# Fitting a nanobody to an ENL-like protein

How does a binder hold on to a surface made largely of acidic loops? The site considered here, on ENL-like isoform X1 from the frog Dendropsophus ebraccatus, mixes aspartates with glycines, prolines and a few larger nonpolar residues. Burying its carboxylates costs them their surrounding water, so a binder must balance close packing against polar partnerships.

Target sequence: MHVLWLKAIQRVWWPLLSQVRPMWLLVATKYLLKITRRTTVEITLEVGHQAQLRKKPTSDGDTHNFTVFVRGPEQCDIEHFVEKVVFKLPDGYPKPKRVCREPPYKVEECACDDFILPIEVYFRNKEEPKKACFTYNLFLSIEGNPQVDNLRCEKLKFNNPTTEFRSKLLKAGGVISEP

Starting nanobody: QVQLVESGGGLVQAGGSLRLSCAVSGRTSSIRFMGWFRQAPGKEREFVATILVRSDITLYADSVKGRFTISRDTAKNMVFLQMNSLKIEDTALYYCAVATKPSIRSPFSPSRYDYWGQGTQVTVSS

The predicted pose of the binder on its target:
Amino acid sequence: MHVLWLKAIQRVWWPLLSQVRPMWLLVATKYLLKITRRTTVEITLEVGHQAQLRKKPTSDGDTHNFTVFVRGPEQCDIEHFVEKVVFKLPDGYPKPKRVCREPPYKVEECACDDFILPIEVYFRNKEEPKKACFTYNLFLSIEGNPQVDNLRCEKLKFNNPTTEFRSKLLKAGGVISEP
Amino acid sequence: QVQLVESGGGLVQAGGSLRLSCAVSGRTSSIRFMGWFRQAPGKEREFVATILVRSDITLYADSVKGRFTISRDTAKNMVFLQMNSLKIEDTALYYCAVATKPSIRSPFSPSRYDYWGQGTQVTVSS
């Protein structure tokens, strides 16, 4: 994208820009930067959990261990654009607001029932959006199976990101989509 | 909006067996736990056994493990407590209870359960 912008300036705009006053050069440069920002970057988050039946329940009657997580797809490193992930556990857990500032973005706990888990993913972004919010259904069993593996893919679209944030998205494995 | 009706209590000699039944009606699709508690005179309500409906896992108090079996009939919305090798200390009023709301509160705690039956008396004689 940056290379195409520079080529357009050299081929189409450079002869005109050399003739303008300094103020018009600033205006024209701002306009060209806005044009080169007309991109959409898509990136996928994987939000999921595992739950396993314990051999013995805890003293409080929790029957399962679980791990809930946010990660990138294979060969993706979301740390480039993710500042932190917040897992908002129910109030009965100690320190129910669980913050992960670096991978792995996960929580490991015990439970005896299903619950809804709000998850917030904060971006390294100077503009909006600053975060994505998900409502995750954490369930302990399907059809009586003692082990659950569940994965939900969340596609994020960032329209016209700053040059800095776009670089972070692309490093994380984001893909430029056609306008 | 769940109703519970227990039956099957009575007088039995030590070492005997009884089977308690609980008919569950109303908005049964919301039920998460179905369990049994008991209360002896002058004592607090005590956990006996429960079924976690979605995972079909059964939990028992240590005092009844190996002697009591909780089960259910999903088609008839019934929960049962088979009580074998009964002891004098098993004498109590037995309650059926269900939990209908999502919570992380312990299945061993009476406060986890929001609907209760009237109770059925079990008396074990020497």

Residues are numbered sequentially along each chain, not by an antibody scheme, and CDR1 to CDR3 are the nanobody's binding loops. All structures and outcomes here come from computer predictions of the interface, not from measurements. Each round makes substitutions in the nanobody and compares the result with the current lead, the best design so far.

## Round 1

Problem: What does Phe33Ile + Ile57Thr, in CDR1 and CDR2, do to the starting design?

Solution: The pair is expected to hurt, and is dropped. Phe33 lies against target Cys112 and Asp113, whereas Ile33 finds no lasting partner. Thr57 keeps Ile57's contact with target Leu53 but loses Thr63. Both side chains shrink, so lost packing is a plausible cause, though neither substitution is isolated here.

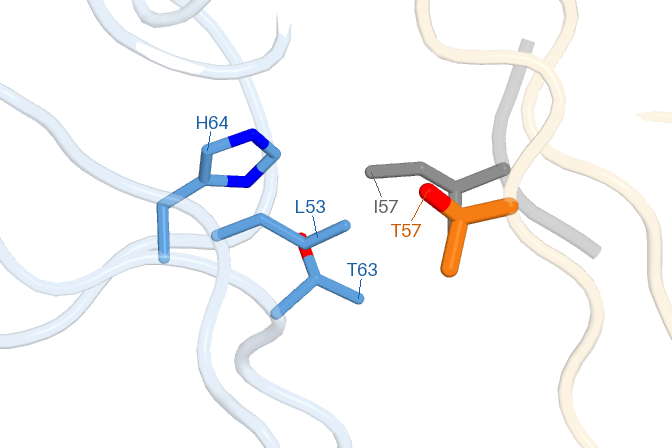
Ile57Thr near target Leu53, Thr63 and His64, with the old side chain gray, the new one orange and target residues blue. These views use one predicted model apiece and draw its polar contacts as dashes; the text counts only contacts that most of the models share.

## Round 2

Problem: How does Leu59Tyr + Lys101Asn + Pro107His, spanning CDR2 and CDR3, fare?

Solution: It is expected to hurt badly. In the current lead, Leu59 rests on target Pro57 and Thr63, Pro107 sits against target Gly61 and Cys112, and Lys101 grazes target Asp113. The variant cannot be placed reliably on the target. Larger rings may crowd positions 59 and 107, but that is conjecture.

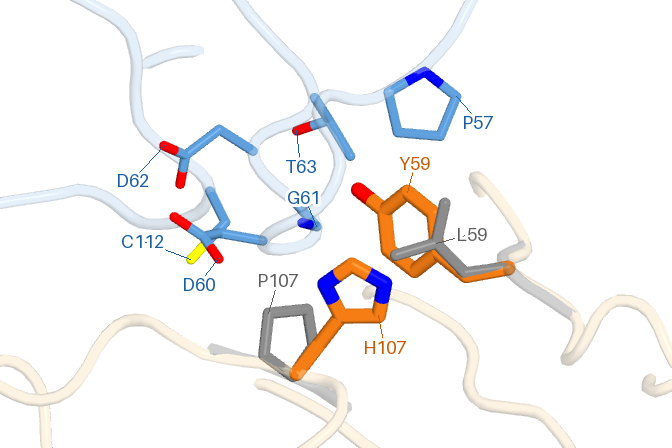
Leu59Tyr and Pro107His, overlaid on the earlier design's pose, with target Pro57, Gly61, Thr63 and Cys112.

## Round 3

Problem: What follows from Leu59Asp alone, in CDR2?

Solution: This substitution is expected to hurt severely. Leucine's packing against target Pro57 and Thr63 gives way to a complex with no dependable arrangement. Aspartate probably suits this spot poorly because it removes nonpolar surface and brings negative charge toward an already acidic loop.

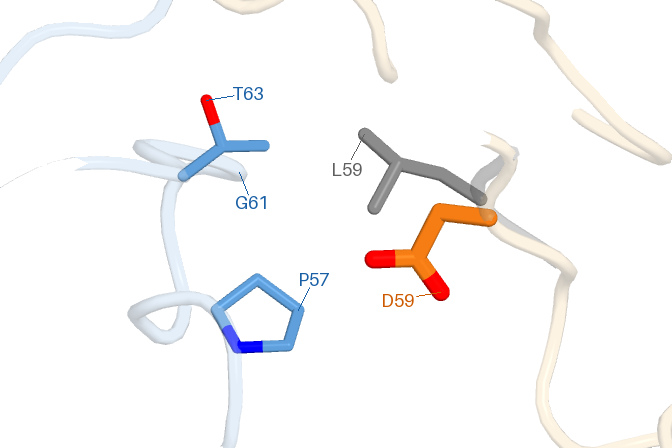
Leu59Asp, overlaid on the earlier design's pose, with target Pro57, Gly61 and Thr63.

## Round 4

Problem: What is the effect of Phe33Tyr + Phe108Arg, in CDR1 and CDR3?

Solution: Together they are expected to hurt a great deal. Tyr33 trades packing on target Cys112 and Asp113 for a hydrogen bond to the Cys112 backbone. Arg108 bonds to the backbone of target Ser59, where Phe108 covered Asp60 and Gly61. The binder's Leu59 also shifts from target Thr63 to Gly61. The new hydrogen bonds apparently fail to repay the lost packing.

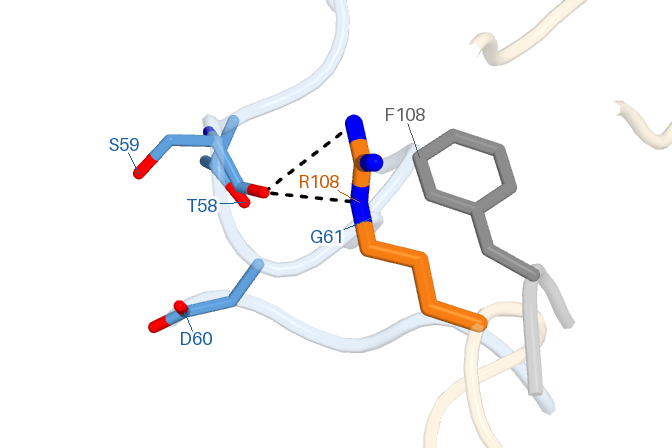
Phe108Arg beside target Thr58, Ser59, Asp60 and Gly61.

## Round 5

Problem: Does the extra methyl group of Ser106Thr, in CDR3, matter?

Solution: Yes, it is expected to hurt, and the starting design remains the current lead. Serine and threonine both hydrogen-bond to the backbone of target Asp60, so the contacts do not explain the difference.

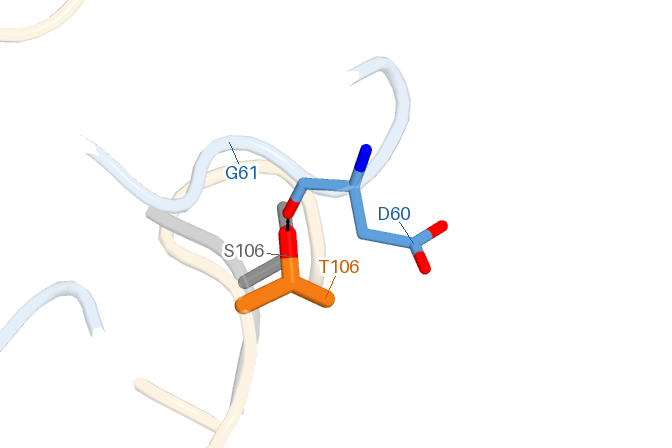
Ser106Thr beside target Asp60 and Gly61.

## Round 6

Problem: How does the design respond to Arg32Met + Phe108Arg, in CDR1 and CDR3?

Solution: The combination is expected to hurt heavily. It removes Arg32, which forms a salt bridge with target Asp113, and the ring that lies over target Asp60 and Gly61. No trustworthy binding mode emerges, and either substitution could be responsible.

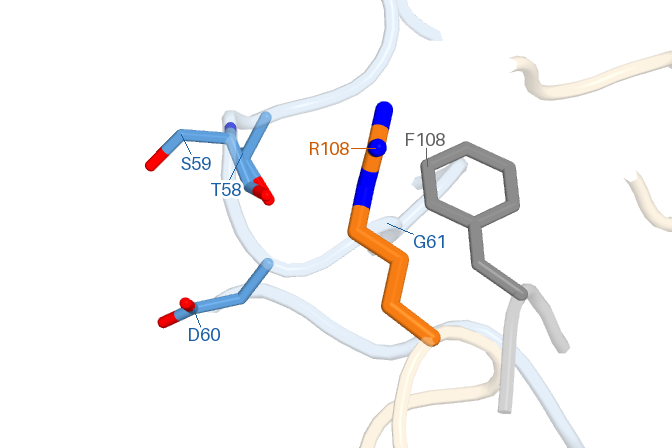
Phe108Arg with target Thr58, Ser59, Asp60 and Gly61.

## Round 7

Problem: What does Pro102Asn do within CDR3?

Solution: It is expected to help, and the variant becomes the current lead. Pro102 only brushes target Asp113 and Asp114, while Asn102 settles against target Phe115. Removing proline's ring frees the backbone, which may let this particular loop sequence fit more closely.

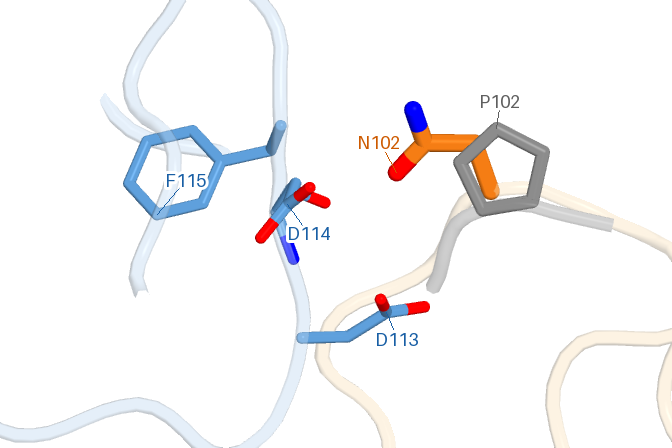
Pro102Asn near target Asp113, Asp114 and Phe115.

## Round 8

Problem: With Asn102 in place, what comes of Ile104Gly + Phe108Tyr in CDR3?

Solution: The pair is expected to help, and both are carried forward. Ile104's packing on target Pro90, Gly92 and Tyr93 is replaced by main-chain hydrogen bonds from Gly104 to the backbone of target Cys112 and Asp113. Tyr108 covers target Ser59, Asp60 and Gly61, as Phe108 did.

Nearby, the binder's Arg105 gains salt bridges to target Asp60 and Asp62 and packs against Gly92. Its Ser106 loses the bond to the target Asp60 backbone, and its Arg112 loses a salt bridge to target Asp113. Glycine plausibly lets the loop reseat, although the two substitutions are not tested separately.

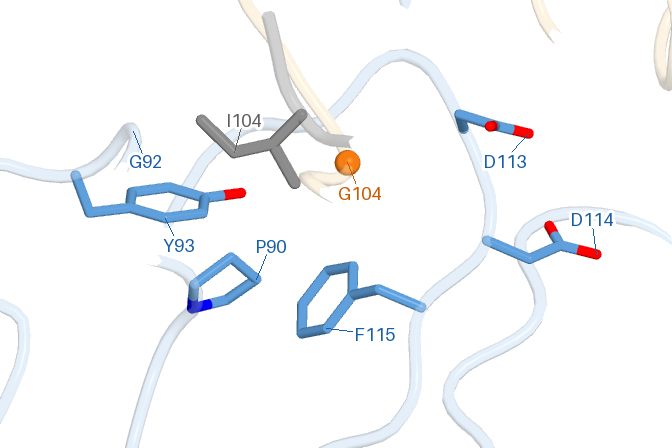
Ile104Gly among target Pro90, Gly92, Tyr93, Asp113, Asp114 and Phe115.

## Round 9

Problem: What does Phe33Ile do on its own in CDR1?

Solution: It is expected to make little difference, so Phe33 stays. Ile33 just reaches target Cys112, where the ring packed on both Cys112 and Asp113. Gains elsewhere may compensate: the binder's Arg32 and Asn102 bond to the backbones of target Asp114 and Ile116, respectively, and its Arg112 regains the salt bridge to target Asp113.

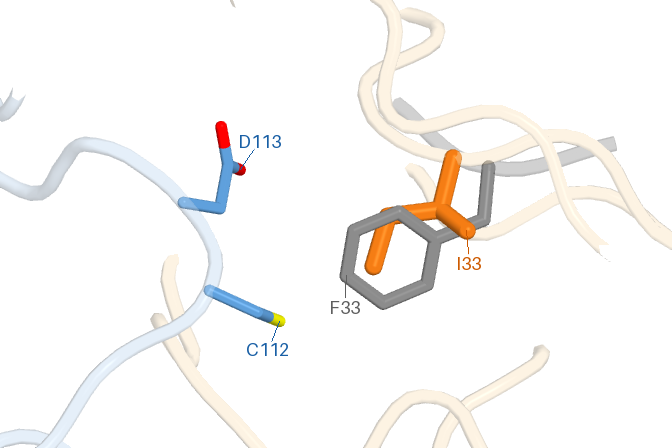
Phe33Ile beside target Cys112 and Asp113.

## Round 10

Problem: How does Arg32Trp + Tyr108Leu, in CDR1 and CDR3, compare?

Solution: These substitutions are expected to hurt greatly. Trp32 lies against target Asp113 but cannot replace arginine's salt bridge. Leu108 keeps target Asp60 and Gly61 while losing Ser59, and the binder's Leu59 slips off target Thr63. Covering a carboxylate without pairing its charge may account for part of the loss.

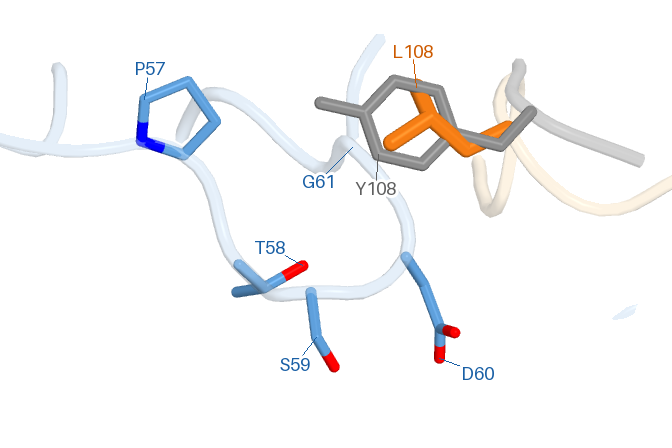
Tyr108Leu along the target loop from Pro57 to Gly61.

## Round 11

Problem: What is the result of Ser103Tyr + Tyr108Arg in CDR3?

Solution: No real change is expected, and the current lead stands. Ser103 skims target Pro90 and Tyr93, whereas Tyr103 packs on Asp91 and Gly92. Arg108 holds target Asp60 and Gly61 but not Ser59, and the binder's Arg112 gains a bond to the backbone of target Gly92. Arginine at 108 is thus tolerated in this setting, perhaps because gains offset losses.

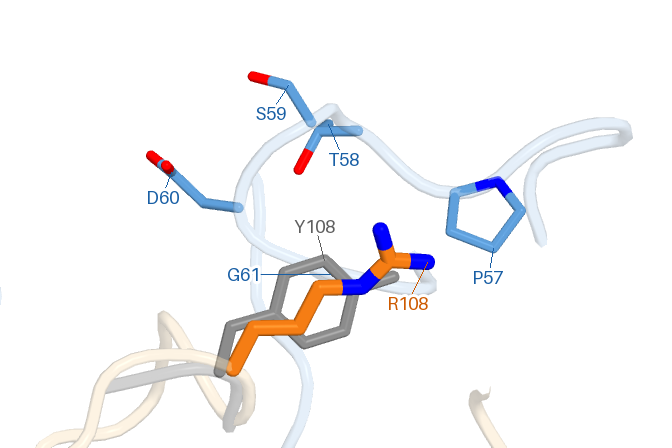
Tyr108Arg along the target loop from Pro57 to Gly61.

## Round 12

Problem: Where does Arg54Ser + Tyr108Phe + Pro110Ala, across CDR2 and CDR3, leave the design?

Solution: The set is expected to be roughly neutral, and is not kept. Arg54's salt bridge to target Asp114 gives way to a hydrogen bond from Ser54 to Asp113. Phe108 covers the same stretch as tyrosine and adds a backbone-to-backbone bond with target Asp60. Neither residue at 110 has a lasting contact. The salt bridge and tyrosine hydroxyl both appear dispensable here.

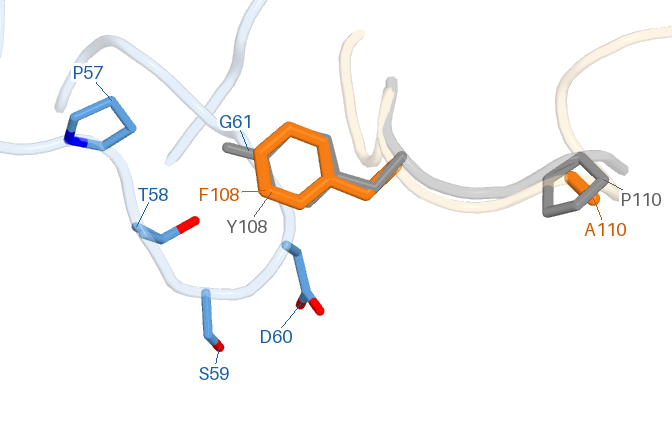
Tyr108Phe and Pro110Ala, with the target loop from Pro57 to Gly61.

## Round 13

Problem: What happens with Arg32Leu + Leu59Ala + Ser103Arg, one substitution in each CDR?

Solution: The trio is expected to hurt sharply. It gives up Arg32's salt bridge to target Asp113 and Leu59's packing on target Pro57, Gly61 and Thr63, and puts a long cation where Ser103 grazed target Pro90 and Tyr93. The variant's placement is too uncertain to reveal new contacts or single out a cause.

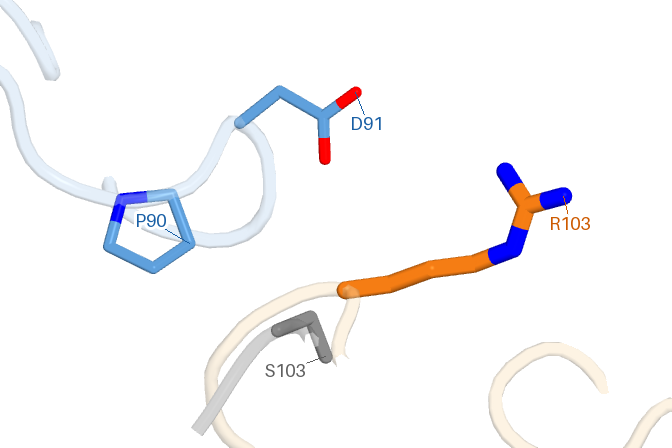
Ser103Arg near target Pro90 and Asp91.

## Round 14

Problem: How does Arg54Gln + Gly104Asp + Tyr108Met, in CDR2 and CDR3, perform?

Solution: It is expected to hurt substantially. No convincing complex is predicted once Arg54's bridge to target Asp114 and Tyr108's ring over target Ser59 to Gly61 are removed along with the glycine. Asp104 is a reasonable suspect, since it adds a carboxylate where the binder's backbone meets target Cys112 and Asp113, but it is not isolated.

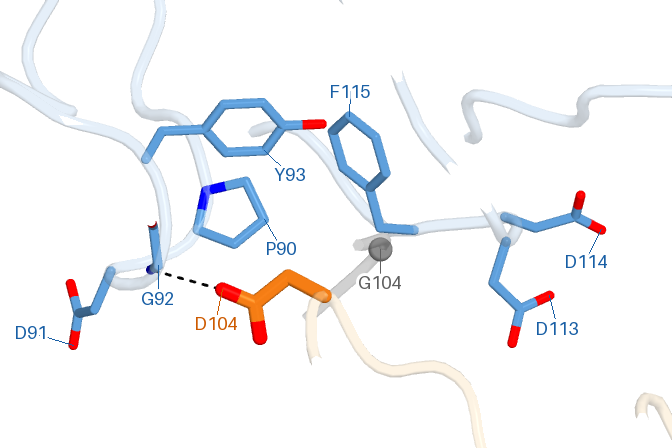
Gly104Asp between target Pro90 to Tyr93 and Asp113 to Phe115.

## Round 15

Problem: What does Ser29Phe + Ser55Thr + Ser103Leu, again one per CDR, bring?

Solution: This set is expected to help, and all three join the current lead. Leu103 packs on target Pro90, which serine scarcely reached. Thr55 makes a new, glancing contact with target His64 and Ser141, while position 29 still has no steady partner. The binder's Ser106 loses a backbone hydrogen bond to target Asp62. Leucine against proline is a natural nonpolar match, but the credit belongs to the set.

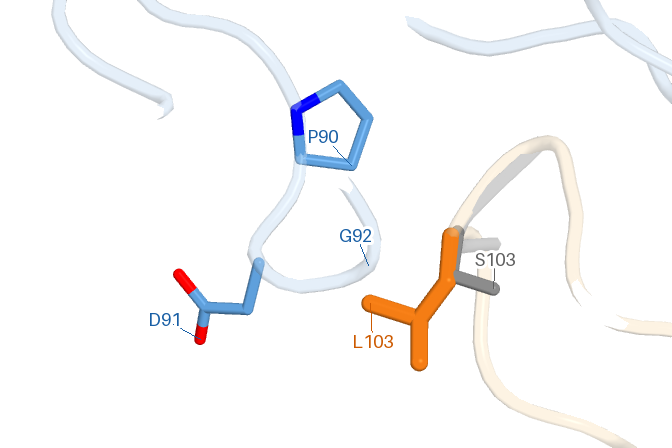
Ser103Leu beside target Pro90, Asp91 and Gly92.

## Round 16

Problem: What does Phe33Ile do in this updated background?

Solution: It is expected neither to help nor to hurt, and Phe33 is retained. Packing on target Cys112 and Asp113 again dwindles to a light touch on Cys112. In possible compensation, the binder's Leu52 meets target Thr63, Asn102 bonds to the target Ile116 backbone, and Ser106 recovers its bond to target Asp62. The binder's Arg105 no longer packs against that aspartate.

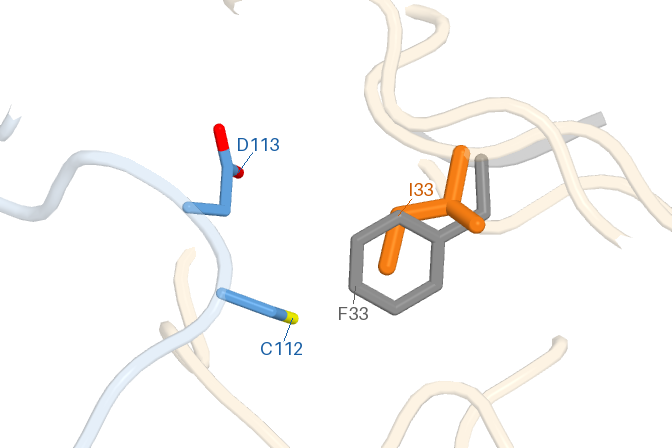
Phe33Ile with target Cys112 and Asp113.

## Round 17

Problem: What is the effect of Thr100Val + Asn102Pro + Ser111Gly in CDR3?

Solution: The design is expected to perform about as before, so the current lead is kept. Positions 100 and 111 have no steady target contact either way. Pro102 only skims target Pro90, Asp114 and Phe115, giving up asparagine's packing on Phe115. The advantage seen in round 7 may therefore depend on the surrounding loop, or be masked by the other substitutions.

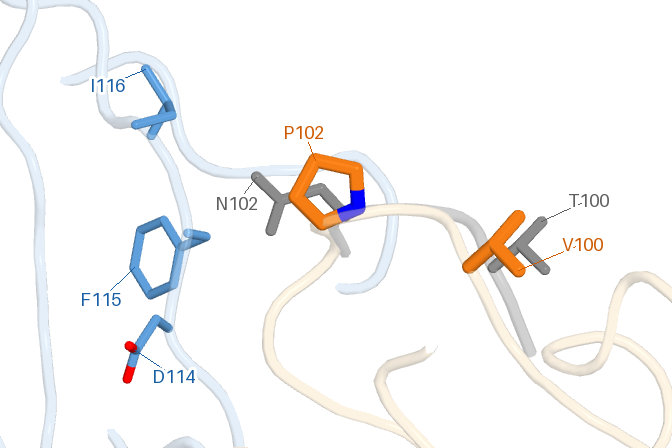
Asn102Pro and Thr100Val, with target Asp114, Phe115 and Ile116.

## The resulting design

The best design overall comes from round 15 and carries Ser29Phe + Ser55Thr + Pro102Asn + Ser103Leu + Ile104Gly + Phe108Tyr. It is predicted to be a large improvement on the start, with a confidently modelled interface.

Final nanobody: QVQLVESGGGLVQAGGSLRLSCAVSGRTFSIRFMGWFRQAPGKEREFVATILVRTDITLYADSVKGRFTISRDTAKNMVFLQMNSLKIEDTALYYCAVATKNLGRSPYSPSRYDYWGQGTQVTVSS

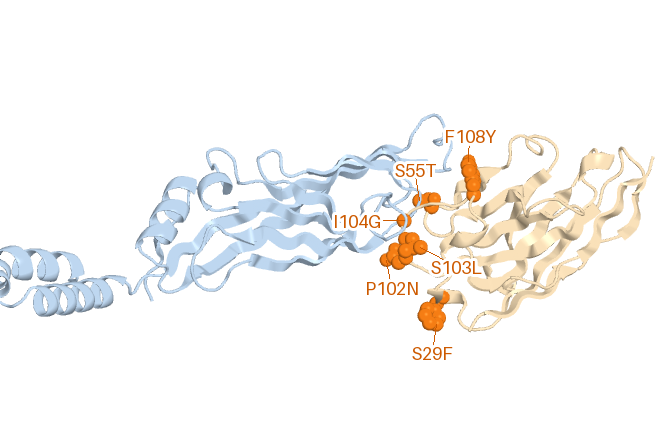
The whole final complex, with the target pale blue, the binder pale orange and side chains that differ from the start as orange spheres.

## What this target wants

The predictions favor positive charges facing the target's aspartates: binder Arg32 with Asp113, and Arg105 with Asp60 and Asp62. Every variant lacking Arg32 fares much worse, though each carries other substitutions, and Arg105 is never varied. Binder Arg54 pairs with target Asp114 but seems more negotiable.

They also favor nonpolar packing between those charges. Binder Leu59 sits on target Pro57, Gly61 and Thr63, supported by Ile57 on Thr63, and no tested replacement for it is accepted. Binder Leu52 and Pro107 meet target Cys112, as does Phe33, which can give way to isoleucine in the later leads.

In CDR3, the favored arrangement has Gly104 bonding backbone to backbone with target Cys112 and Asp113, Leu103 on target Pro90, and Asn102, less certainly needed, on target Phe115. Tyrosine or phenylalanine at binder position 108 covers target Ser59 to Gly61, while arginine is tolerated there in only one combination.

The clearest things to avoid, on these predictions, are aspartate at binder position 59 and, at least in the starting loop, threonine at 106. Aspartate at 104 and uncharged residues at 32 also warrant caution, and a new hydrogen bond should not be assumed to repay lost packing.